The target is the bacterial UPF0102 protein A2Y95_13105.

Target sequence: MRRRTGATGEALARRALEREGYRVLSCNYRCRYGEVDLVAEERGIIAFVEVKTRRGGAFGLPALAVTRAKRGRMIRVALHYLATNRLTGVTARFDVVSVIASSEGWKVEILRNAFSVEEGG

Starting nanobody, numbered sequentially along its chain: QVQLQESGGGLVQAGGSLRLSCAASGSISSFNYLGWYRQAPGKQRELVAVIIEGEPDYADSVKGRFTISRDNAKNTVYLQMDSLRPEDTAVYYCNAARLGYTYYDYWGQGTQVTVSS

Here is the predicted structure of the unmutated complex.
């Protein structure tokens, strides 16, 4: 069973990113290694974006954390994207967008560079 | 800079086997993308096999016949090619890439594989 609440959150995330100067290159990029919610470009940097939709107020959890398993999947998808598009020499980054639903509407937070690829890892 | 050199290509009859080697001038342990591509005359270069973050994957046309592997101690990537077919005839290229903040890739010069019927 798969809910589509993420589709509303992804649309809000895209709009917020565009307001911040990102250019969205792909939505729901999929390959054999997994999926990334958004691929975007900001000032020459390719950002691979995880969108997290949450309900506010009821949950005091860190909204922006990406699990180790999800980080691994995002890195493999990013490598697939960069190699397939022959993007040698570009800087890549992993961003998180938190979309928080509340009684007053939607609040969107952008965390640039939420995690990095560890060397030797 | 890392240099990549392929070897092991040649002429082989259909149904035969070849093992390609790709020797790197430096350590491959830090690369999180290792792959083999091929290009037949008049066609675009295509991915044959890849290891991304230690997980191998293959093009559908070679799955079950080709095996990619790596030997970090020898700084070498291999492509074992079994049950070869005339359509496998191509120049095969080794590719290695690293993603940290910046994505860099390196390519070999290629080795010819010719499969006769």
């Amino acid at each position: 069973m798969r809910r589509r609440t993420g589709a509303t959150g992804e649309a809000l995330a895209r709009r917020a990113l565009e307001r911040e100067g990102y250019r969205v290159l792909s939505c729901n990029y999929r390959c054999r290694y997994g999926e990334v919610d958004l691929v975007a470009e900001e000032r020459g940097i390719i950002a691979f974006v995880e969108v997290k939709t949450r309900r506010g107020g009821a949950f005091g959890l860190p909204a922006l954390a990406v699990t180790r398993a999800k980080r691994g999947r995002m890195i493999r998808v990013a490598l697939h994207y960069l190699a397939t598009n022959r993007l040698t020499g570009v800087t890549a980054r992993f961003d998180v967008v938190s979309v928080i639903a509340s009684s007053e509407g939607w609040k969107v937070e952008i965390l640039r560079n939420a995690f990095s690829v560890e060397e030797g890892g | 800079q890392v240099q990549l050199q392929e070897s092991g290509g040649g002429l082989v009859q259909a149904g035969g086997s070849l093992r390609l080697s790709c020797a790197a001038s430096g350590s491959i342990s830090s690369f999180n993308y290792l792959g083999w591509y091929r290009q037949a005359p008049g066609k675009q270069r295509e991915l044959v096999a890849v290891i991304i973050e230690g997980e191998p994957d293959y093009a559908d046309s070679v799955k079950g016949r080709f095996t990619i592997s790596r030997d970090n101690a020898k700084n070498t990537v291999y492509l074992q090619m079994d049950s070869l077919r005339p359509e496998d005839t191509a120049v095969y290229y080794c590719n290695a890439a690293r993603l940290g903040y910046t994505y860099y890739d390196y390519w070999g010069q290629g080795t010819q594989v010719t499969v006769s019927s």

All structures here are computed, and whether a mutation strengthens or weakens binding is a prediction that no measurement has confirmed.

## Design 1: position 32

With glutamine in place of Asn32, in the binder's CDR1 loop, predicted binding is stronger. Both side chains rest against target Leu79, but glutamine carries its amide one methylene farther out. The contact changes lie elsewhere. Binder Glu53 gains a salt bridge to target Arg76, while binder Ile52 and Glu55 reach target His80 and Tyr33, respectively. Contacts with target Ile75 and Gly89 are lost, as is a backbone hydrogen bond to target Arg32. The longer side chain may let the binder settle into a better fit. This design becomes the parent.

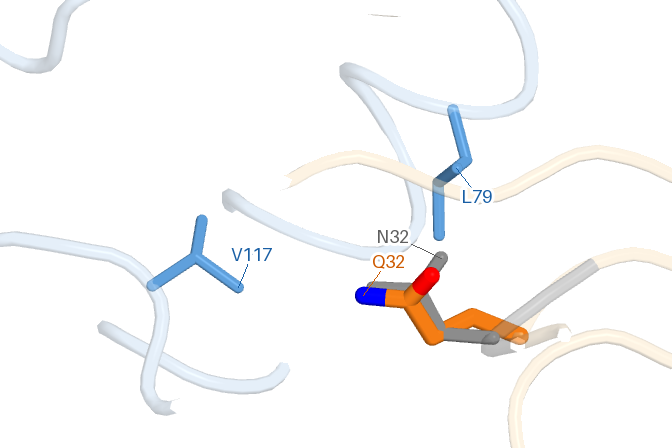
Glutamine (orange, new) in place of binder Asn32 (gray, old), with target Leu79 and Val117 in blue. Each close-up shows one of several predicted models, with close polar atoms joined by dashes; the description keeps to bonds found in a majority of the models.

## Design 2: positions 50 and 101

Tryptophan in place of Val50 and phenylalanine in place of Tyr101 make predicted binding much weaker. Position 101 keeps its main-chain hydrogen bond to target Ala92. Val50 lies against target Tyr33, whereas tryptophan hydrogen-bonds to it and extends to target His80. Binder Glu55 and Asp57 both lose their packing on that tyrosine. The bulky indole may crowd CDR2, although the two mutations cannot be judged separately.

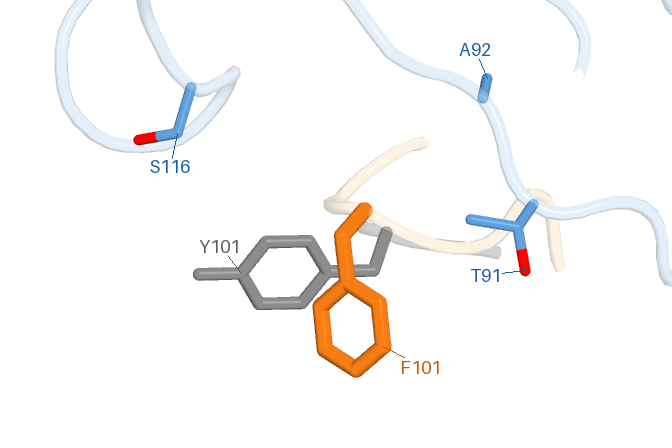
Phenylalanine in place of binder Tyr101, near target Thr91, Ala92 and Ser116.

## Design 3: positions 30 and 99

Alanine in place of Ser30, with isoleucine in place of Leu99, has a strongly negative predicted effect. Ser30 has no stable target contact, but Leu99, in CDR3, sits among target Leu79, Leu82, Phe94 and Val117. The mutant cannot be placed reliably on the target, so its contacts are unknown. Isoleucine branches closer to the backbone than leucine, and that shape may suit this hydrophobic patch poorly.

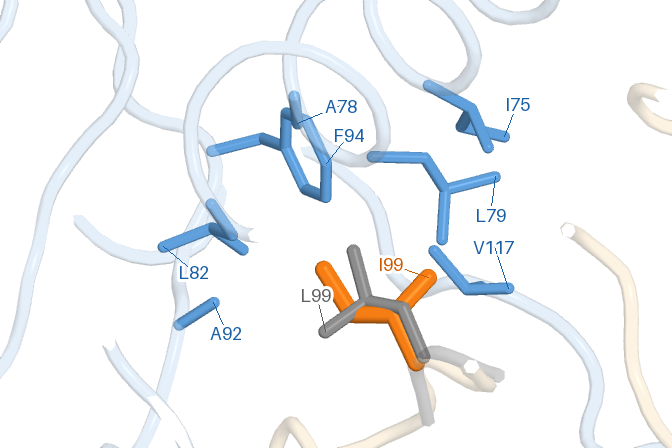
Isoleucine in place of binder Leu99, with target residues including Leu79, Leu82, Phe94 and Val117.

## Design 4: position 103

Phenylalanine in place of Tyr103 leaves predicted binding essentially unchanged. Either ring lies against target Leu79, Leu82, Ala83, Leu87 and Thr88, while the backbone hydrogen-bonds to that of target Gly89 and Val90. Only the packing of binder Asp105 on target Thr88 is lost. The hydroxyl therefore seems dispensable, but with no gain, the parent keeps tyrosine.

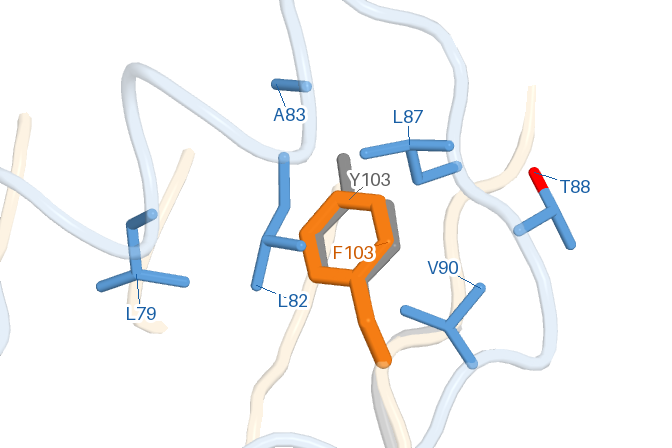
Phenylalanine in place of binder Tyr103, beside target Leu79, Leu82, Ala83, Leu87, Thr88 and Val90.

## Design 5: positions 30, 33 and 57

This binder has lysine in place of Ser30, phenylalanine in place of Tyr33 and methionine in place of Asp57. Its predicted binding is far weaker. Position 30 still has no lasting partner, and the ring at 33 keeps target Ala83 but loses Leu79. Methionine retains aspartate's contacts with target Arg32 and Tyr33 and adds His80. Removing a negative charge beside the arginine may be costly, even though binder Asp60 now forms a salt bridge to it.

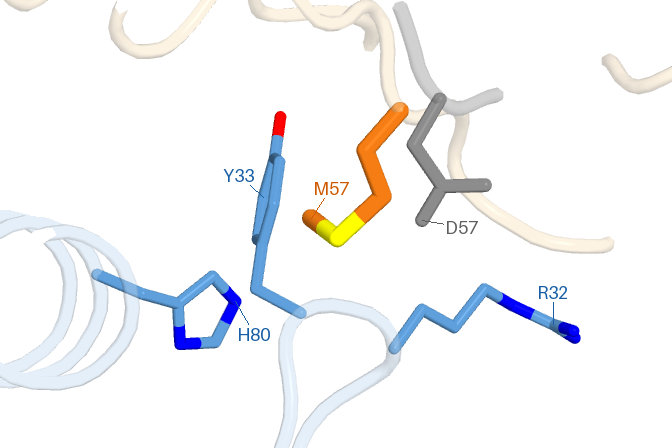
Methionine in place of binder Asp57, with target Arg32, Tyr33 and His80.

## Design 6: positions 56 and 57

With isoleucine in place of Pro56 and serine in place of Asp57, the predicted effect is large and negative. Position 56 only grazes target Tyr33, before and after. Serine stays against target Arg32 and Tyr33 and even hydrogen-bonds to the tyrosine, while binder Asp105 stops packing against target Thr88. Losing aspartate's charge, proline's restraint on the loop, or both may outweigh the new bond.

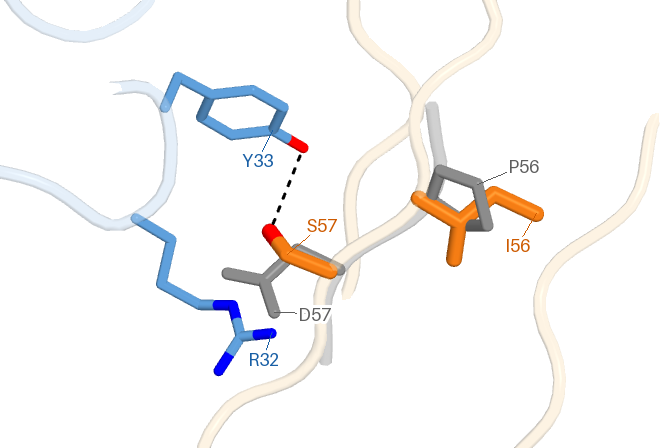
Serine in place of binder Asp57 and isoleucine in place of Pro56, beside target Arg32 and Tyr33.

## Design 7: position 30

Valine in place of Ser30 makes no appreciable difference to predicted binding. Neither residue holds a contact with the target, and the parent keeps serine. This tolerance suggests that the losses in designs 3 and 5 come from their other mutations, though valine is an imperfect guide to alanine or lysine.

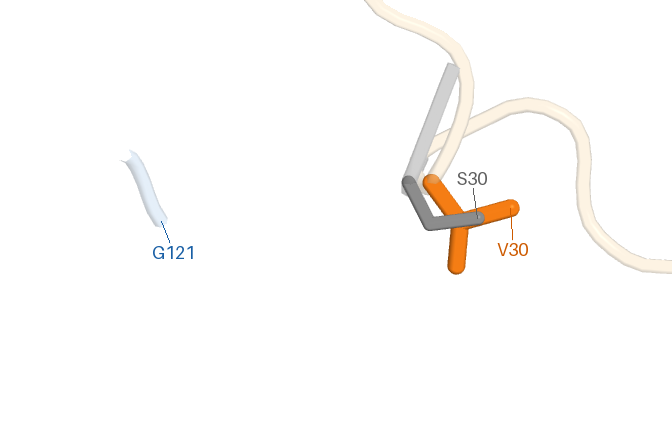
Valine in place of binder Ser30, shown with target Gly121.

## Design 8: positions 30, 100 and 103

Arginine in place of Ser30, leucine in place of Gly100 and phenylalanine in place of Tyr103 together strengthen predicted binding. Arginine finds no stable partner, and the change at 103 preserves that position's contacts, with binder Asp105 again losing its packing on target Thr88. Where glycine only brushes target Val117, leucine lies against target Glu119. That added surface is a plausible source of the gain, but neither leucine nor arginine is tested alone. All three mutations pass into the new parent.

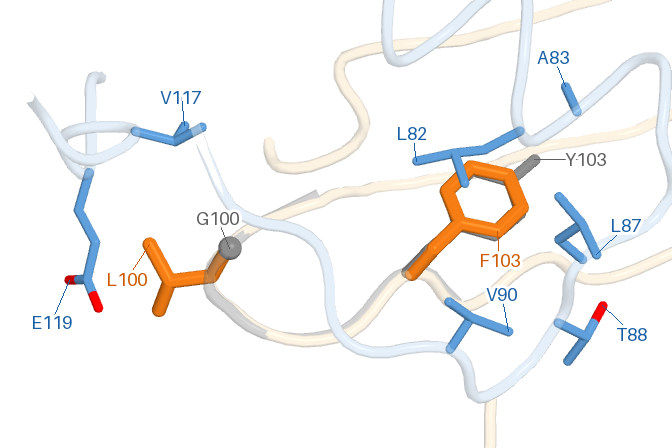
Phenylalanine in place of binder Tyr103 and leucine in place of Gly100, with target residues including Leu82, Leu87, Val117 and Glu119.

## Design 9: position 103

Isoleucine in place of Phe103 weakens predicted binding sharply. The parent's ring spans target Leu79, Leu82 and Ala83 on a helix and the adjoining Leu87 and Thr88. No trustworthy bound arrangement emerges for the mutant. Since tyrosine and phenylalanine both serve here, the site appears to need a broad, flat ring, which a shorter, branched hydrophobic side chain cannot imitate.

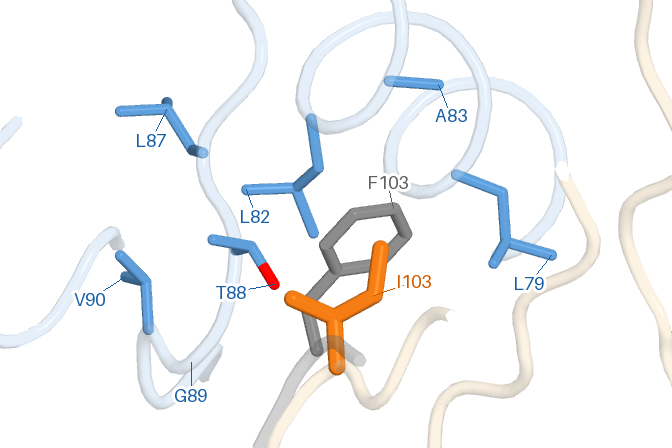
Isoleucine in place of binder Phe103, with target residues including Leu79, Leu82, Ala83 and Leu87.

## Design 10: positions 33 and 52

The binder takes arginine in place of Tyr33 and methionine in place of Ile52, and the predicted effect is strongly negative. Arginine keeps the contacts with target Leu79 and Ala83 and adds a hydrogen bond to the Leu79 backbone. Methionine, like isoleucine, meets target Tyr33, Arg76, Leu79 and His80. The framework gains hydrogen bonds to target Ala83 and Arg86, but binder Leu99 loses target Leu82 and Ala92, and binder Val50 loses target Tyr33. The new polar contacts may come at the price of more valuable packing.

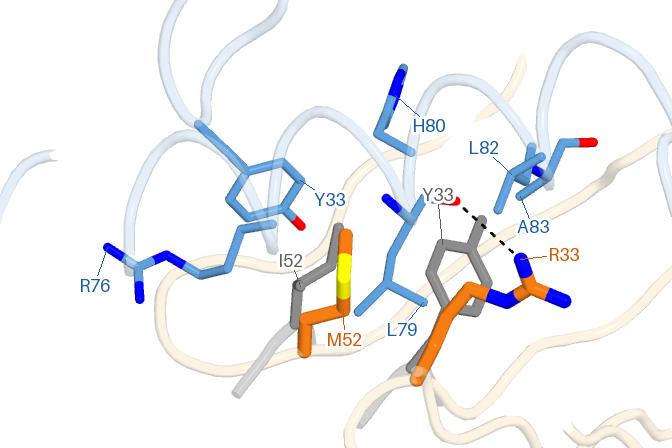
Methionine in place of binder Ile52 and arginine in place of binder Tyr33, with target Tyr33, Arg76, Leu79, His80, Leu82 and Ala83.

## Design 11: positions 57 and 104

Leucine in place of Asp57 and threonine in place of Tyr104 give much weaker predicted binding. Leucine still touches target Arg32 and Tyr33, but the salt bridge to the first and the backbone hydrogen bond to the second disappear. Threonine gives up tyrosine's contact with target Gly89. Methionine, serine and leucine at 57 all accompany large losses, which points to a role for the charge, though each comes with other mutations.

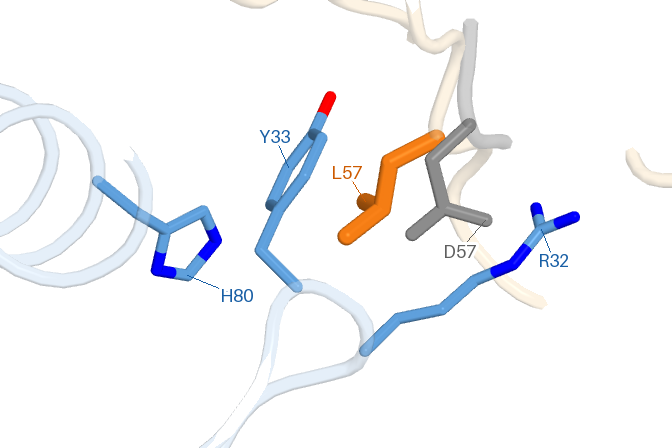
Leucine in place of binder Asp57, near target Arg32, Tyr33 and His80.

## Design 12: positions 99 and 100

With valine in place of Leu99 and alanine in place of Leu100, predicted binding is far weaker. In the parent, Leu99 contacts target Leu82, Ala92, Phe94 and Val117, and Leu100 contacts target Glu119. The mutant's placement is too uncertain to read contacts from. Both mutations shorten a side chain, so CDR3 may no longer fill the space against this surface.

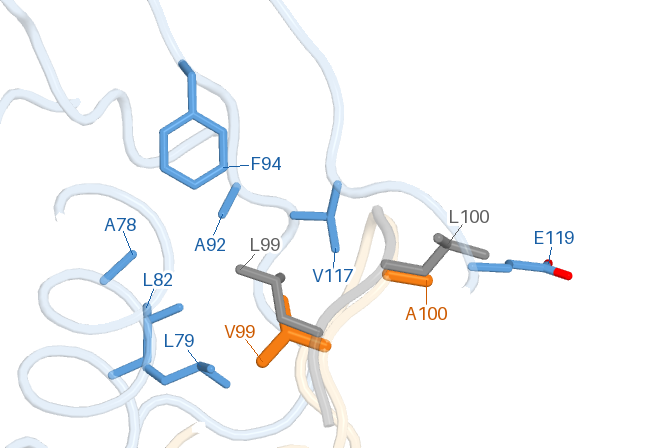
Valine in place of binder Leu99 and alanine in place of Leu100, overlaid on the parent's pose near target Leu82, Phe94, Val117 and Glu119.

## Design 13: positions 103 and 105

Tyrosine in place of Phe103, with glutamate in place of Asp105, has a positive predicted effect. The restored tyrosine makes the same contacts as phenylalanine. Aspartate hydrogen-bonds to target Thr88, whereas the longer glutamate packs against it and makes a backbone hydrogen bond. Binder Val50 and Asp57 each give up an interaction with target Tyr33. The neutral ring swap in design 4 makes glutamate the likelier contributor, though that comparison involves an earlier parent. Both mutations are carried forward.

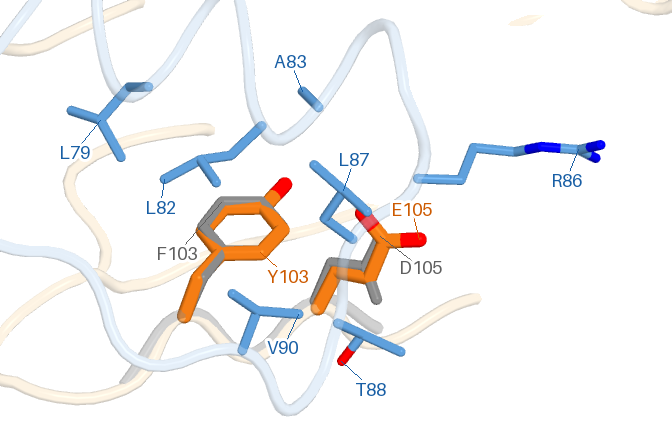
Tyrosine in place of binder Phe103 and glutamate in place of Asp105, with target residues including Leu82, Arg86, Leu87 and Thr88.

## Design 14: position 102

Leucine in place of Thr102 makes predicted binding weaker. Threonine fits against target Gly89 and Val90 and hydrogen-bonds to target Thr91. Leucine, lacking a hydroxyl, merely rests on Thr91. A small polar residue seems better matched to this target loop than a larger hydrophobic one.

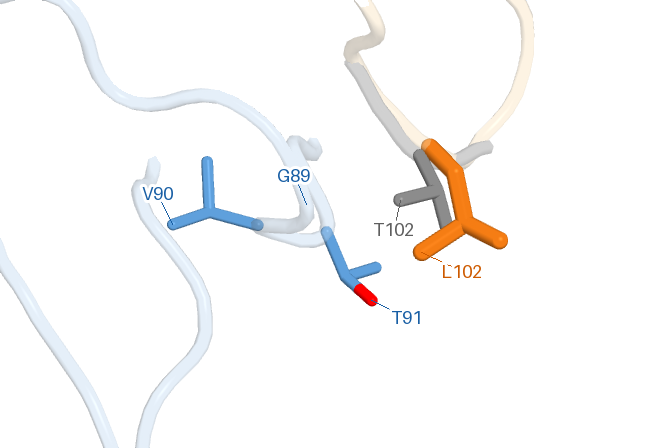
Leucine in place of binder Thr102, beside target Gly89, Val90 and Thr91.

## Design 15: positions 33 and 99

Here the binder carries aspartate in place of Tyr33 and glutamate in place of Leu99, and predicted binding weakens greatly. The parent's tyrosine touches target Ala83, and its leucine meets target Leu82, Ala92, Phe94 and Val117. The mutant yields no dependable model of the complex. A likely difficulty is that carboxylates must shed water to sit on these nonpolar residues, which offer no compensating charge.

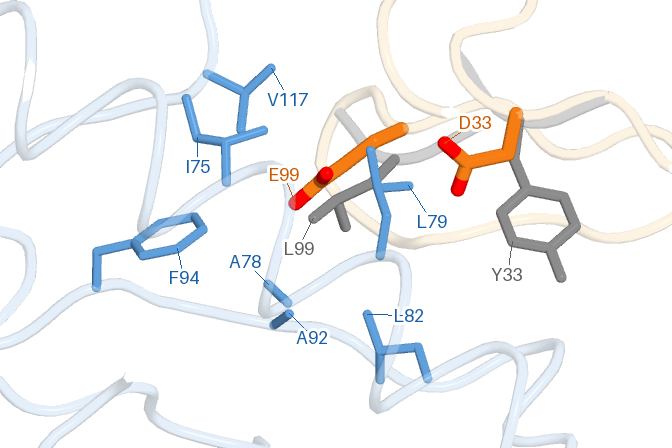
Glutamate in place of binder Leu99 and aspartate in place of binder Tyr33, overlaid on the parent's pose near target Leu79, Leu82, Phe94 and Val117.

## Design 16: positions 102 and 105

For tyrosine in place of Thr102 and threonine in place of Glu105, the predicted effect is strongly negative. Tyrosine covers target Gly89, Val90 and Thr91 but loses the hydrogen bond to Thr91. Thr105 likewise touches target Thr88 without the backbone hydrogen bond. Binder Tyr103 gains a bond to the backbone of target Ala83, yet no longer packs against target Leu79, Ala83 or Thr88. Together the mutations appear to unseat this neighboring ring.

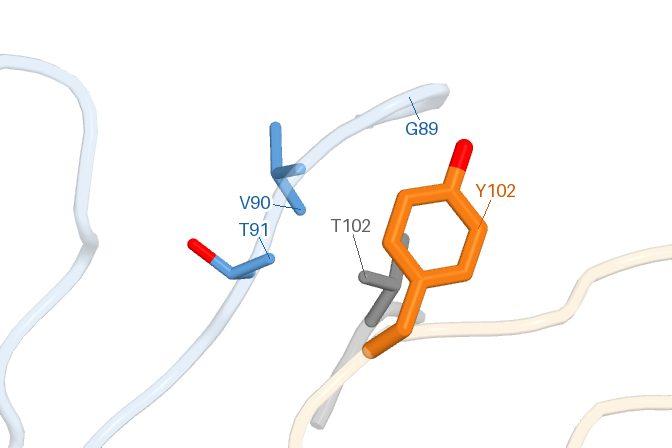
Tyrosine in place of binder Thr102, with target Gly89, Val90 and Thr91.

## Design 17: position 99

Arginine in place of Leu99 leaves predicted binding much weaker. Leucine nestles among target Leu82, Ala92, Phe94 and Val117, while the arginine mutant has no convincing bound position. This single mutation shows that position 99 matters in its own right, presumably because a long, charged side chain matches neither the shape nor the chemistry of the patch.

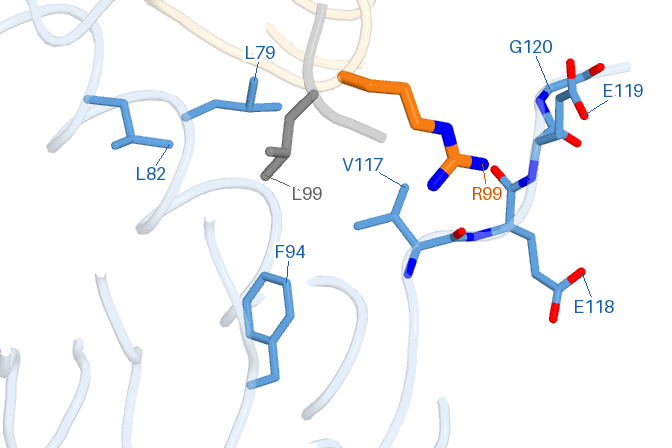
Arginine in place of binder Leu99, overlaid on the parent's pose near target Leu82, Phe94, Val117 and Glu119.

## What the predictions favor

The best design overall is design 13, with much stronger predicted binding than the start and a confidently modelled interface. It has arginine in place of Ser30, glutamine in place of Asn32, leucine in place of Gly100 and glutamate in place of Asp105.

Final sequence: QVQLQESGGGLVQAGGSLRLSCAASGSISRFQYLGWYRQAPGKQRELVAVIIEGEPDYADSVKGRFTISRDNAKNTVYLQMDSLRPEDTAVYYCNAARLLYTYYEYWGQGTQVTVSS

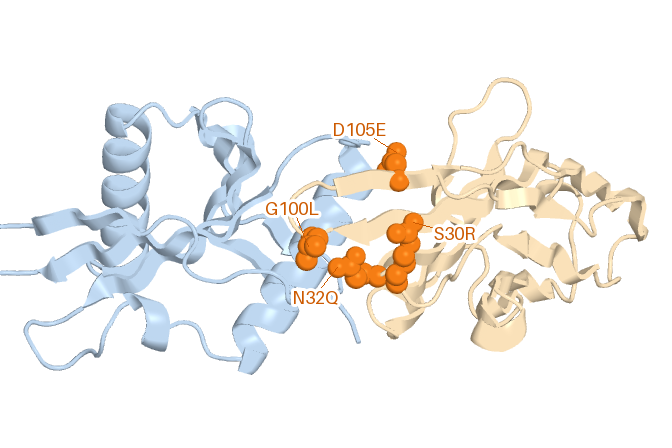
The final complex, with the target pale blue, the binder pale orange and the side chains that differ from the start as orange spheres.

The predictions favor a CDR3 with two hydrophobic anchors: leucine at 99 against target Leu82, Phe94 and Val117, and tyrosine or phenylalanine at 103 between the target's helix and loop. Main-chain hydrogen bonds from binder positions 101 and 103 accompany them. Threonine is preferred at 102, where it bonds to target Thr91. Leucine at 100 and glutamate at 105 also appear favorable, though only as parts of combined changes.

Outside CDR3, the predictions favor glutamine at 32 against target Leu79. They also support keeping binder Tyr33 and Ile52 on the helix, with acidic Glu53 and Asp57 facing target Arg76 and Arg32, respectively. Binder position 30 seems permissive.

The changes to avoid are charged, shorter or beta-branched residues at 99, loss of the ring at 103 and bulky replacements at 102, and probably also extra bulk at 50 or loss of the charge at 57. Several of these warnings rest on combined mutations. Across them, a new hydrogen bond does not rescue predicted binding when established packing or charge pairing is lost.